The target was the HTH hxlR-type domain-containing protein from Flavobacteriales; proteins of this family are DNA-binding transcription regulators. The binder was a 63-residue minibinder. All structures and binding outcomes described here were computed from predicted interfaces; none has been measured.

Target sequence: MSQAIAESTELDRIKSNVVCPVELSLRILGGKWRGSILYQLKDGPLRFTELMHAVQDAVVYYKDDDHWLTSKVLSQHLASLIDFELVEKTNAVTNDDAQHYRLTPKGISVMPLLIELFFWGERNY

Starting binder sequence: SDVEAPFRVLAESIAASEGDLEEAERRLELYRGVAENYYPGNESLLAFINSAIERVRERIRRQ

Backbone model:
Amino acid sequence: MSQAIAESTELDRIKSNVVCPVELSLRILGGKWRGSILYQLKDGPLRFTELMHAVQDAVVYYKDDDHWLTSKVLSQHLASLIDFELVEKTNAVTNDDAQHYRLTPKGISVMPLLIELFFWGERNY
Amino acid sequence: SDVEAPFRVLAESIAASEGDLEEAERRLELYRGVAENYYPGNESLLAFINSAIERVRERIRRQ
Repeated sequence: MSQAIAESTELDRIKSNVVCPVELSLRILGGKWRGSILYQLKDGPLRFTELMHAVQDAVVYYKDDDHWLTSKVLSQHLASLIDFELVEKTNAVTNDDAQHYRLTPKGISVMPLLIELFFWGERNY
Repeated sequence: SDVEAPFRVLAESIAASEGDLEEAERRLELYRGVAENYYPGNESLLAFINSAIERVRERIRRQ
């Protein structure tokens, strides 16, 4: 009982409410910002502000005027992505003592799936 | 081990597809970019993706 209470994460709550692995994947990967955040990390680790600007610049490129990525919203999504083990913090960047974010091996494995979802969506809607 | 599987399975499927070849090439180039950034020492994976790209490029040249 006490062990279960101490380890109730967002991922644990999703898994307890979902049977189908497809639904689980959509709950983990879905949302307005997660795909873009993961995509911007494909080229290596980024500092928080670098990641925020990269995601913001991508939204401007696609002309989505209603999308405001604030630092609070980015922080919330990063916490979820870290909980999901798709992103991790690192301080092993050469000549830079600041905290960076990078894809984990699990996060890297998701990239082909996100690419295919993008093209499927573009092609069909 | 399993982390590479999506790259291999999906790259082969894309290279064999009969759809838009220019789109197929763009998808494979994105796969290669990710693999180059995060698996630079995995010569087998990079060679696999590069082979898939070349097969698509050859089909484009023959259109």

The modelled site on the target combined a greasy helical surface (I108, M111, P112, I115 and F119) with charged residues at its edge (E116 and R123) and a nearby loop, D43 to P45. Two binder helices covered it. From helix 1, V3, P6, F7 and L10 lay against the target's P105, I108, S109 and P112. From helix 2, E23 and R27 paired with the target's R123 and E116, L30 and Y31 covered I115, and V34, N37 and Y38 reached toward K42, the loop and strand residues R102 and L103.

## Variant 1

If P to W at position 6, R to N at position 27 and N to E at position 37 were tested together, the variant should come out far behind the parent sequence, which was kept. In the parent, P6 on helix 1 touched the target's P112, R27 on helix 2 formed a salt bridge with E116 and lay on F119, and N37 hydrogen-bonded to D43. The new pose was too uncertain to read. One plausible reason is charge: N27 cannot pair with E116, and E37 would face the acidic D43.

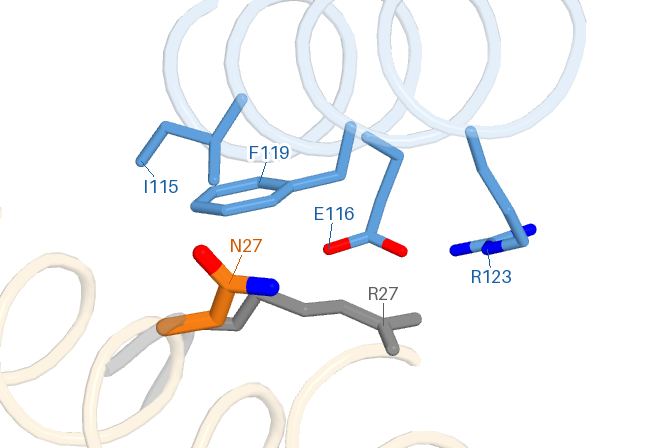
R27 to N is shown near target residues I115, E116, F119 and R123, with the old side chain gray, the new one orange, the target blue, and the variant laid onto the parent pose. Each close-up shows one of several predicted models, with close polar atoms joined by dashes; only those that persist from model to model count as bonds in the text.

## Variant 2

Carrying F to Y at position 7 and N to R at position 37, the complex with the target appeared less stable than the parent sequence in the prediction, and the parent was retained. Y7, on helix 1, kept the packing of F7 on I108 and P112 and added a hydrogen bond to the backbone of I108. R37, near the end of helix 2, bonded to the backbone of D43 and also touched G44. Both changes looked favorable locally, but the binder's Y38 lost its packing on R102 and L103, which may have outweighed them.

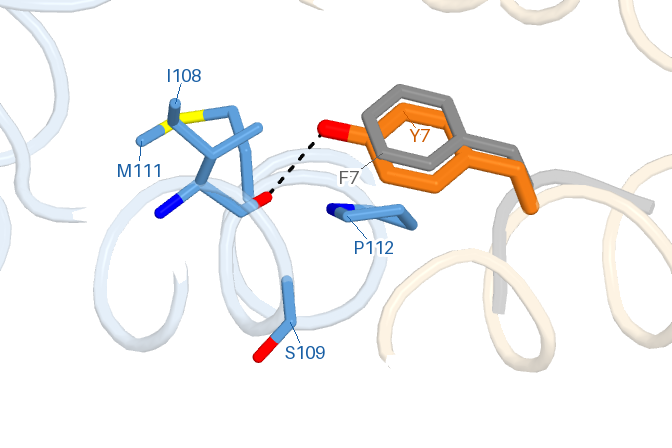
F7 to Y is shown with target residues I108, S109, M111 and P112.

## Variant 3

Introduced into the binder, A to L at position 35 and N to R at position 37 gave a predicted affinity that was improved, and this variant became the parent sequence. Position 35, on helix 2, had no steady target contact before or after. R37 replaced the N37 bond to D43 with one to that residue's backbone, and gained packing on G44. A basic side chain plausibly suits acidic D43, but the same R37 had been part of the weaker variant 2, so the gain cannot be assigned to it alone.

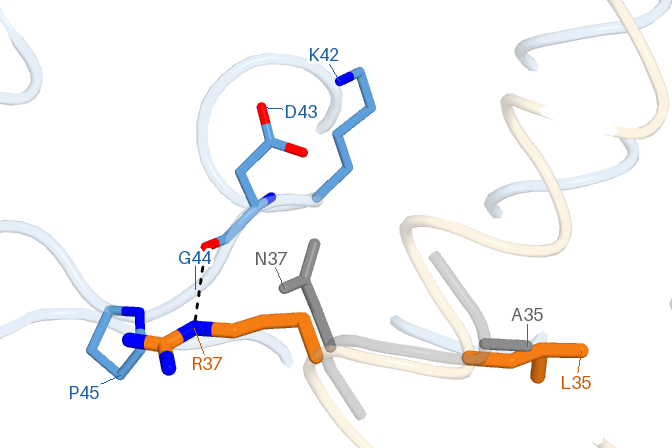
N37 to R and A35 to L are shown with target residues K42, D43, G44 and P45.

## Variant 4

Against the parent sequence, D to N at position 20 with Y to M at position 38 likely lost on binding by a wide margin, so neither was carried forward. D20, in the loop between the helices, made only marginal contact with the target's R123. Y38, on helix 2, was far more engaged: it hydrogen-bonded to the backbone of L41 and L103 and packed on K42, G44, R102, L103 and I108. No reliable pose was obtained for the variant. Methionine is greasy but has no hydroxyl, so it could not replace those hydrogen bonds, a likely part of the loss.

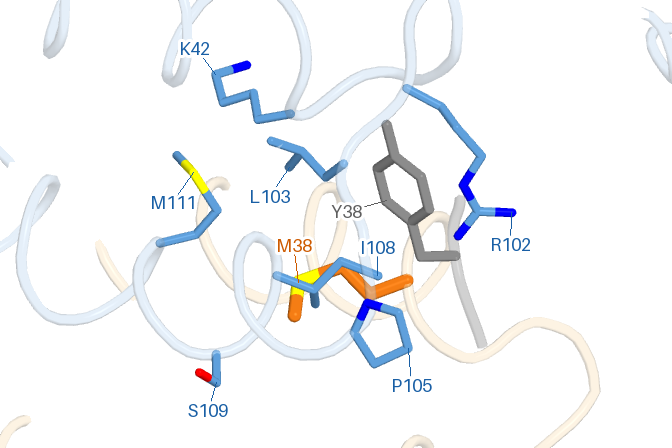
Y38 to M, laid onto the parent pose, is shown with target residues K42, R102, L103, P105, I108, S109 and M111.

## Variant 5

If F to Y at position 7 and Y to Q at position 38 were tested together, the variant should come out far behind the parent sequence, which remained in place. Y7 again held I108 and P112 and bonded to the backbone of I108. Q38 still hydrogen-bonded, to the backbone of L41 and K42, but of the broad packing made by Y38 only the contact with I108 survived. P6 also came away from P112. The loss of a large aromatic surface at position 38 probably mattered most, though the two substitutions were not separated here.

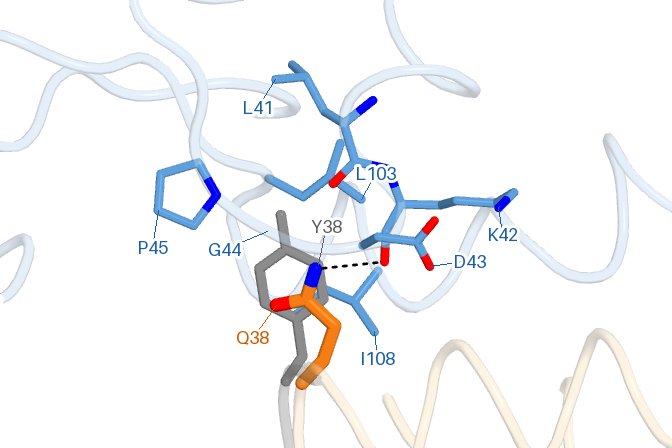
Y38 to Q is shown with target residues L41, K42, D43, G44, P45, L103 and I108.

## Variant 6

Carrying F to M at position 7, L to T at position 10 and R to K at position 37, the complex appeared much less stable than the parent sequence in the prediction, and the parent stood. F7 and L10, neighbors on one face of helix 1, had both packed on the target's P112, with F7 also on I108. R37 had held D43 and G44. The variant's contacts could not be modelled with confidence. Since K37 kept the positive charge, the smaller, more polar T10 and the non-aromatic M7 are the likelier sources of trouble, but this remains an inference.

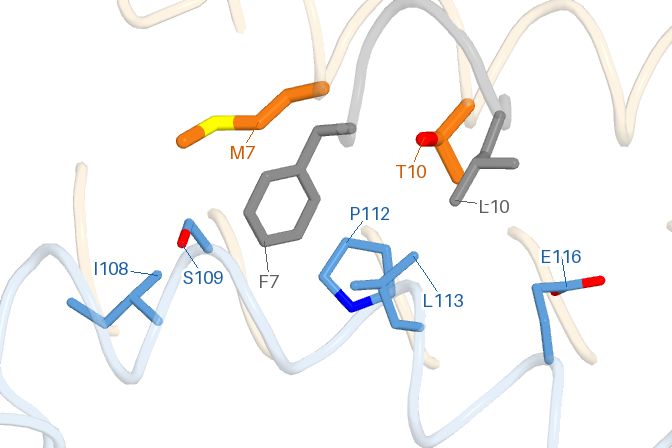
F7 to M and L10 to T, laid onto the parent pose, are shown with target residues I108, S109, P112, L113 and E116.

## Variant 7

Introduced into the binder, F to Y at position 7 and R to E at position 26 gave a predicted affinity that was improved, and both became part of the parent sequence. Y7 kept the contacts of F7 with I108 and P112 and added the hydrogen bond to the backbone of I108. On helix 2, R26 had only grazed the target's F119, whereas E26 packed on it. The added contacts at both positions may explain the gain, but their shares cannot be told apart.

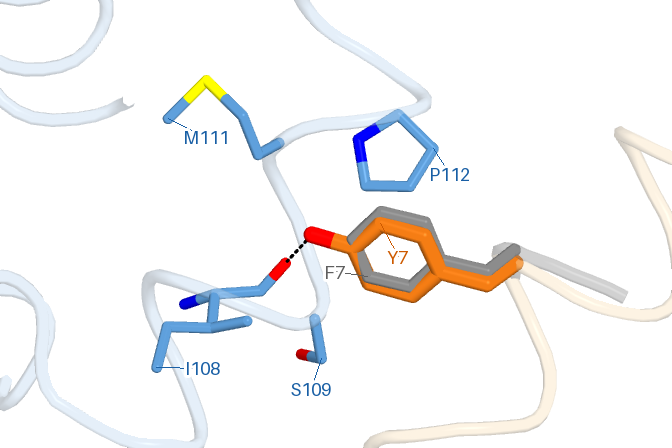
F7 to Y is shown with target residues I108, S109, M111 and P112.

## Variant 8

Against the parent sequence, R to K at position 27, L to P at position 30 and Y to R at position 31 likely lost on binding, and heavily; the parent was unchanged. These neighbors on helix 2 had formed a continuous patch: R27 on E116 and F119, L30 on I115 and F119, and Y31 on P112 and I115 with a hydrogen bond to E116. The model gave no trustworthy view of their replacements. Proline tends to disrupt a helix, which offers a plausible reason, although all three changes hit the interface.

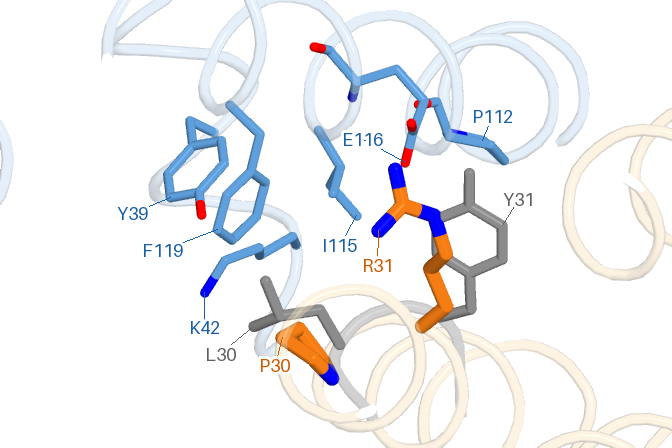
Y31 to R and L30 to P, laid onto the parent pose, are shown with target residues Y39, K42, P112, I115, E116 and F119.

## Variant 9

If D to E at position 2 and S to H at position 13 were tested together, the variant should come out level with the parent sequence, which was left as it was. Both positions lie on helix 1. D2 had only a marginal contact with the target's S109, and E2 did the same while keeping the negative charge. Position 13 had no steady contact with either side chain. Little at the interface changed, which fits the predicted tie.

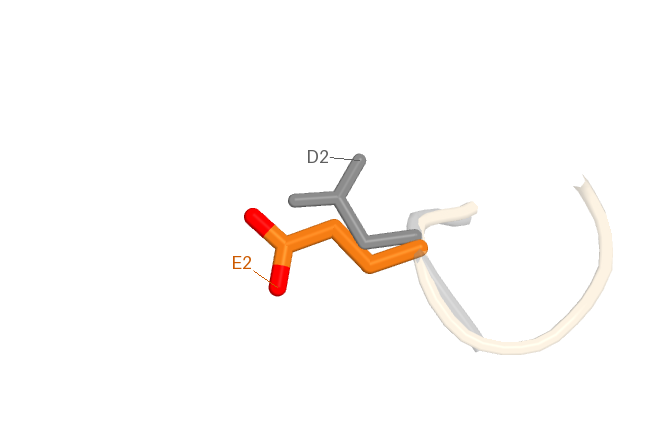
D2 to E is shown, with no target residue close enough to be drawn.

## Variant 10

Carrying R to F at position 27 and Y to F at position 31, the complex appeared much less stable than the parent sequence in the prediction, and the substitutions were not kept. R27 had paired with the target's E116 while lying on F119; Y31 had packed on P112 and I115 and hydrogen-bonded to E116. The new arrangement could not be resolved confidently. Phenylalanine has neither a charge nor a hydroxyl, so both polar links to E116 were no longer available, a plausible cause of the loss.

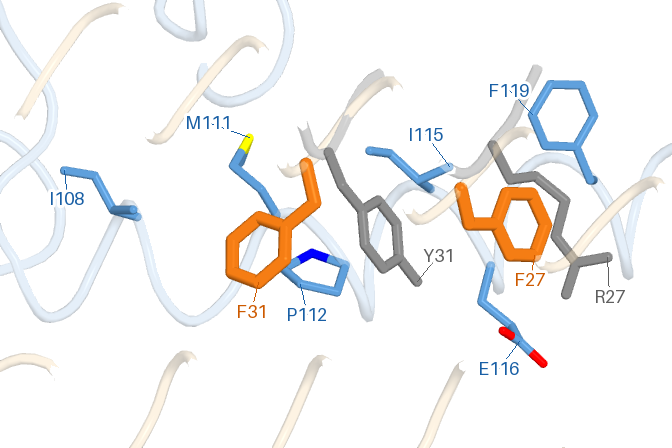
R27 to F and Y31 to F are shown with target residues I108, M111, P112, I115, E116 and F119.

## Variant 11

Introduced into the binder, L to I at position 10, I to L at position 14 and L to F at position 30 gave a predicted affinity that was severely compromised, so the parent sequence stayed. On helix 1, I10 kept P112 and added E116, while position 14 made only marginal contact with E116 throughout. On helix 2, F30 left F119 for the target's Y39, K42 and M111, retaining I115. E23 and E26 also lost F119, and V34 lost K42. The bulkier F30 may have disturbed this packing, though it was not tested alone.

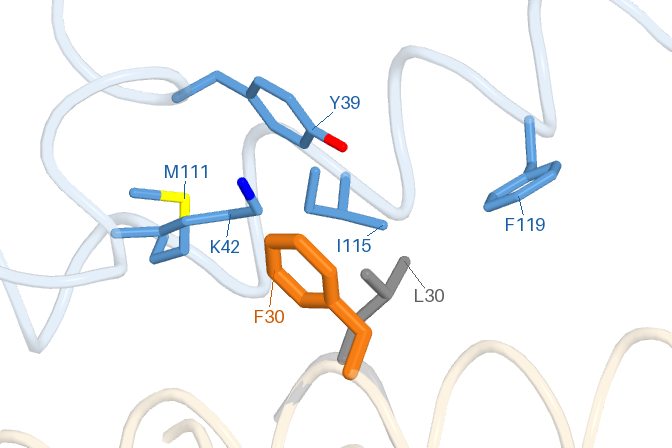
L30 to F is shown with target residues Y39, K42, M111, I115 and F119.

## Variant 12

Against the parent sequence, Y to F at position 7 and R to N at position 37 likely tied on binding, and the parent was kept. F7 still packed on I108 and P112 but lacked the hydrogen bond to the backbone of I108. N37 kept its packing on D43 but lost the backbone bond and the contact with G44, and V3 lost S109. The aromatic ring at position 7 was preserved, which may be why these losses cost so little.

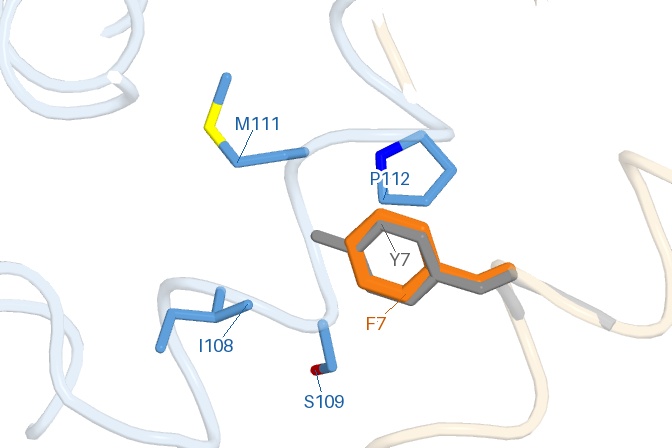
Y7 to F is shown with target residues I108, S109, M111 and P112.

## Variant 13

If L to E at position 10, R to I at position 37 and Y to F at position 38 were tested together, the variant should come out far behind the parent sequence, which was retained. L10 had packed on P112, R37 had held D43 and G44, and Y38 had combined wide packing with hydrogen bonds to the backbone of L41 and L103. The replacements had no dependable modelled contacts. E10 would place a charge against a greasy surface, and F38 lacks the hydroxyl of tyrosine; either could have contributed.

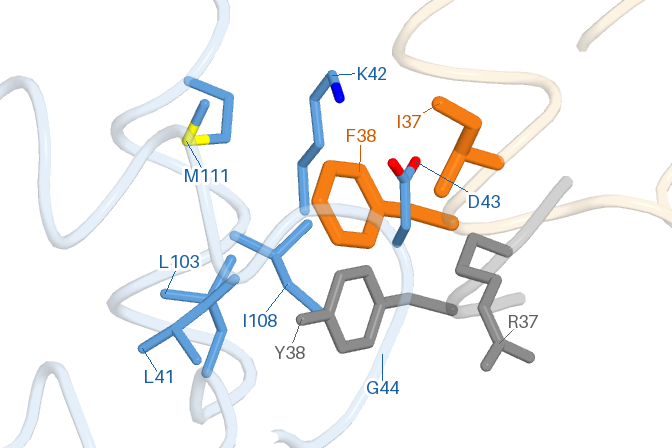
Y38 to F and R37 to I are shown with target residues L41, K42, D43, G44, L103, I108 and M111.

## Variant 14

Carrying R to T at position 27 and L to F at position 30, the complex appeared much less stable than the parent sequence in the prediction, and the parent was unchanged. R27 had bridged to E116 and packed on F119, beside L30 on I115 and F119. The variant's pose was not reliable enough to show what replaced them. T27 is short and uncharged and cannot form the salt bridge, which probably contributed, while F30 once more accompanied a large loss.

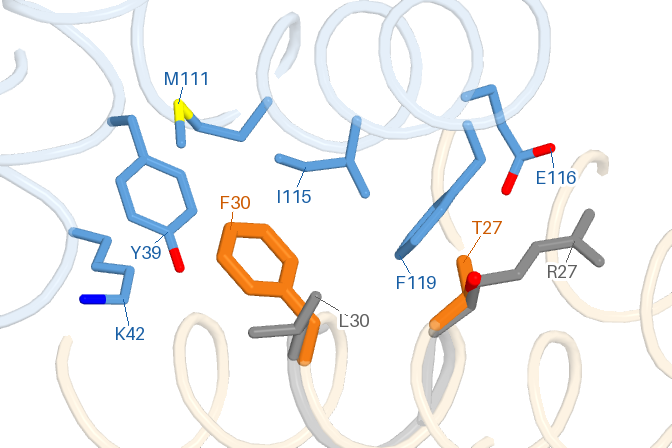
L30 to F and R27 to T are shown with target residues Y39, K42, M111, I115, E116 and F119.

## Variant 15

Introduced into the binder, Y to M at position 7 and R to H at position 37 gave a predicted affinity that was severely compromised, and neither was adopted. Y7 had packed on I108 and P112 with a bond to the backbone of I108, and R37 had held D43 and G44. The new contacts were left unresolved by the model. M7 lacks both the aromatic ring and the hydroxyl, a likely weakness, but the contribution of H37 cannot be separated.

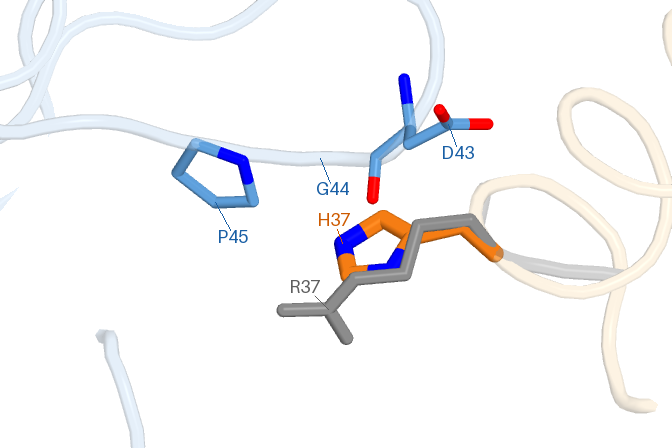
R37 to H is shown with target residues D43, G44 and P45.

## Variant 16

Against the parent sequence, Y to I at position 7, E to F at position 23 and R to K at position 27 likely lost on binding by a large margin, and the parent stood. E23, early in helix 2, had paired with the target's R123 and packed on F119, R27 had paired with E116, and Y7 had covered I108 and P112. No firm contacts could be assigned to the new side chains. F23 cannot form a salt bridge and I7 is not aromatic, so both plausibly hurt; K27 at least kept its charge.

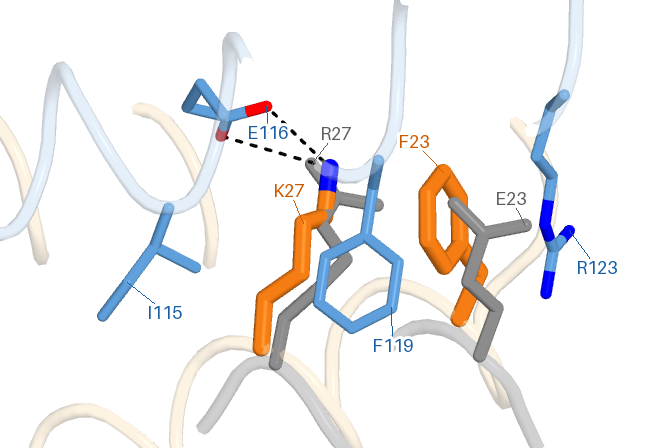
R27 to K and E23 to F are shown with target residues I115, E116, F119 and R123.

## Variant 17

If L to Q at position 10, E to Q at position 26 and V to A at position 34 were tested together, the variant should come out far behind the parent sequence, which was kept. Q10 gave up the packing of L10 on P112 for a marginal touch on E116. On helix 2, Q26 still packed on F119 and A34 still packed on K42, while P6 lost S109. The clearest change was the polar Q10 replacing a greasy leucine, a probable contributor, though the smaller A34 may also have mattered.

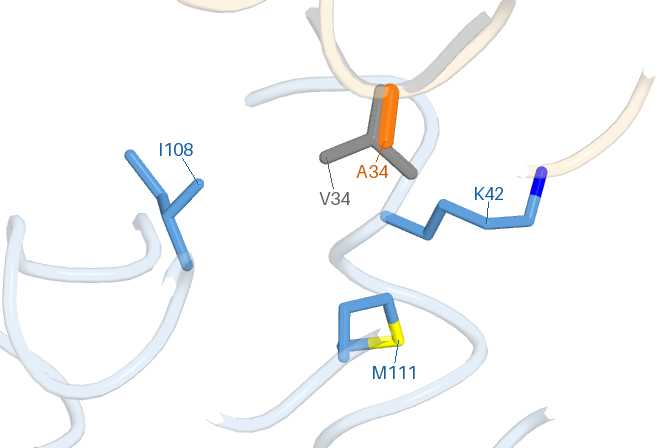
V34 to A is shown with target residues K42, I108 and M111.

## Variant 18

Carrying D to E at position 2, A to E at position 5 and Y to E at position 39, the complex appeared more stable than the parent sequence in the prediction, and the three substitutions were adopted. E2 touched S109 as marginally as D2 had, and position 5 on helix 1 had no steady contact before or after. In the loop after helix 2, Y39 had packed on I108, but E39 only grazed it. R37 also lost its hydrogen bond to the backbone of D43. The contacts therefore do not explain the gain.

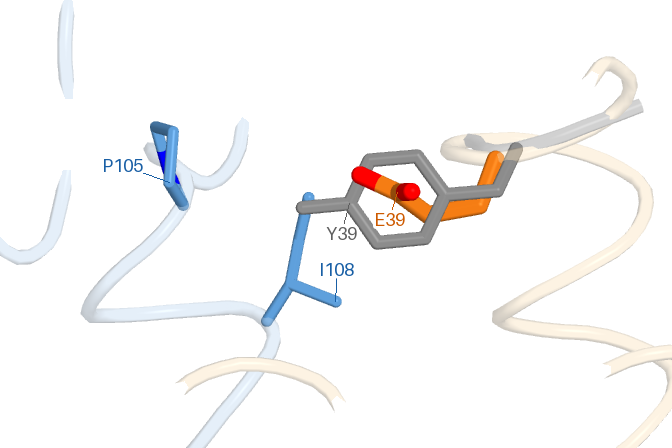
Y39 to E is shown with target residues P105 and I108.

## What this target wants from a binder

The last variant was the overall best, predicted to bind far better than the starting design. It carried D2E, A5E, F7Y, R26E, A35L, N37R and Y39E.

Final binder sequence: SEVEEPYRVLAESIAASEGDLEEAEERLELYRGVLERYEPGNESLLAFINSAIERVRERIRRQ

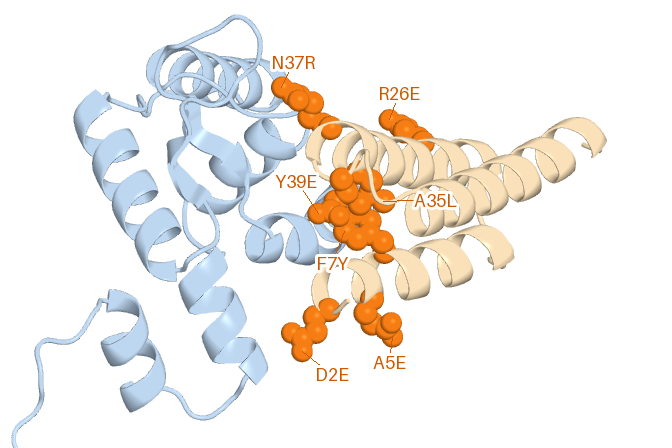
The whole final complex is shown with the target pale blue, the binder pale orange, and the side chains that differ from the start as orange spheres.

The predictions favored a greasy, partly aromatic surface with a few well-placed polar groups. On helix 1, position 7 wanted an aromatic side chain against the target's I108 and P112. Tyrosine and phenylalanine were not clearly separated, while every variant with methionine or isoleucine there fell far behind. Position 10 favored leucine on P112; threonine, glutamate, glutamine and even isoleucine all appeared in large losses, always with other changes.

On helix 2, E23 and R27 matched the target's R123 and E116 with opposite charges. Lysine at position 27 did not rescue its variants, so charge alone may not be enough, though its partners could be to blame. Leucine at position 30 and tyrosine at position 31 covered I115, with Y31 also bonding to E116; all their replacements came with large losses. Valine at position 34 was challenged only once, in company.

Tyrosine at position 38 stood out, joining broad packing to backbone hydrogen bonds. Methionine, glutamine and phenylalanine each supplied only part of that chemistry, and each accompanied a large loss. Position 37, facing D43, was more forgiving: arginine and asparagine both appeared in competitive designs, and acidic or greasy choices there are best avoided, on combined evidence only.

At the edges, glutamate was accepted at positions 2, 5, 26 and 39, and leucine at position 35, but which of these drove the gains remains unresolved. The predictions thus favor keeping the central contacts intact and exploring changes around them.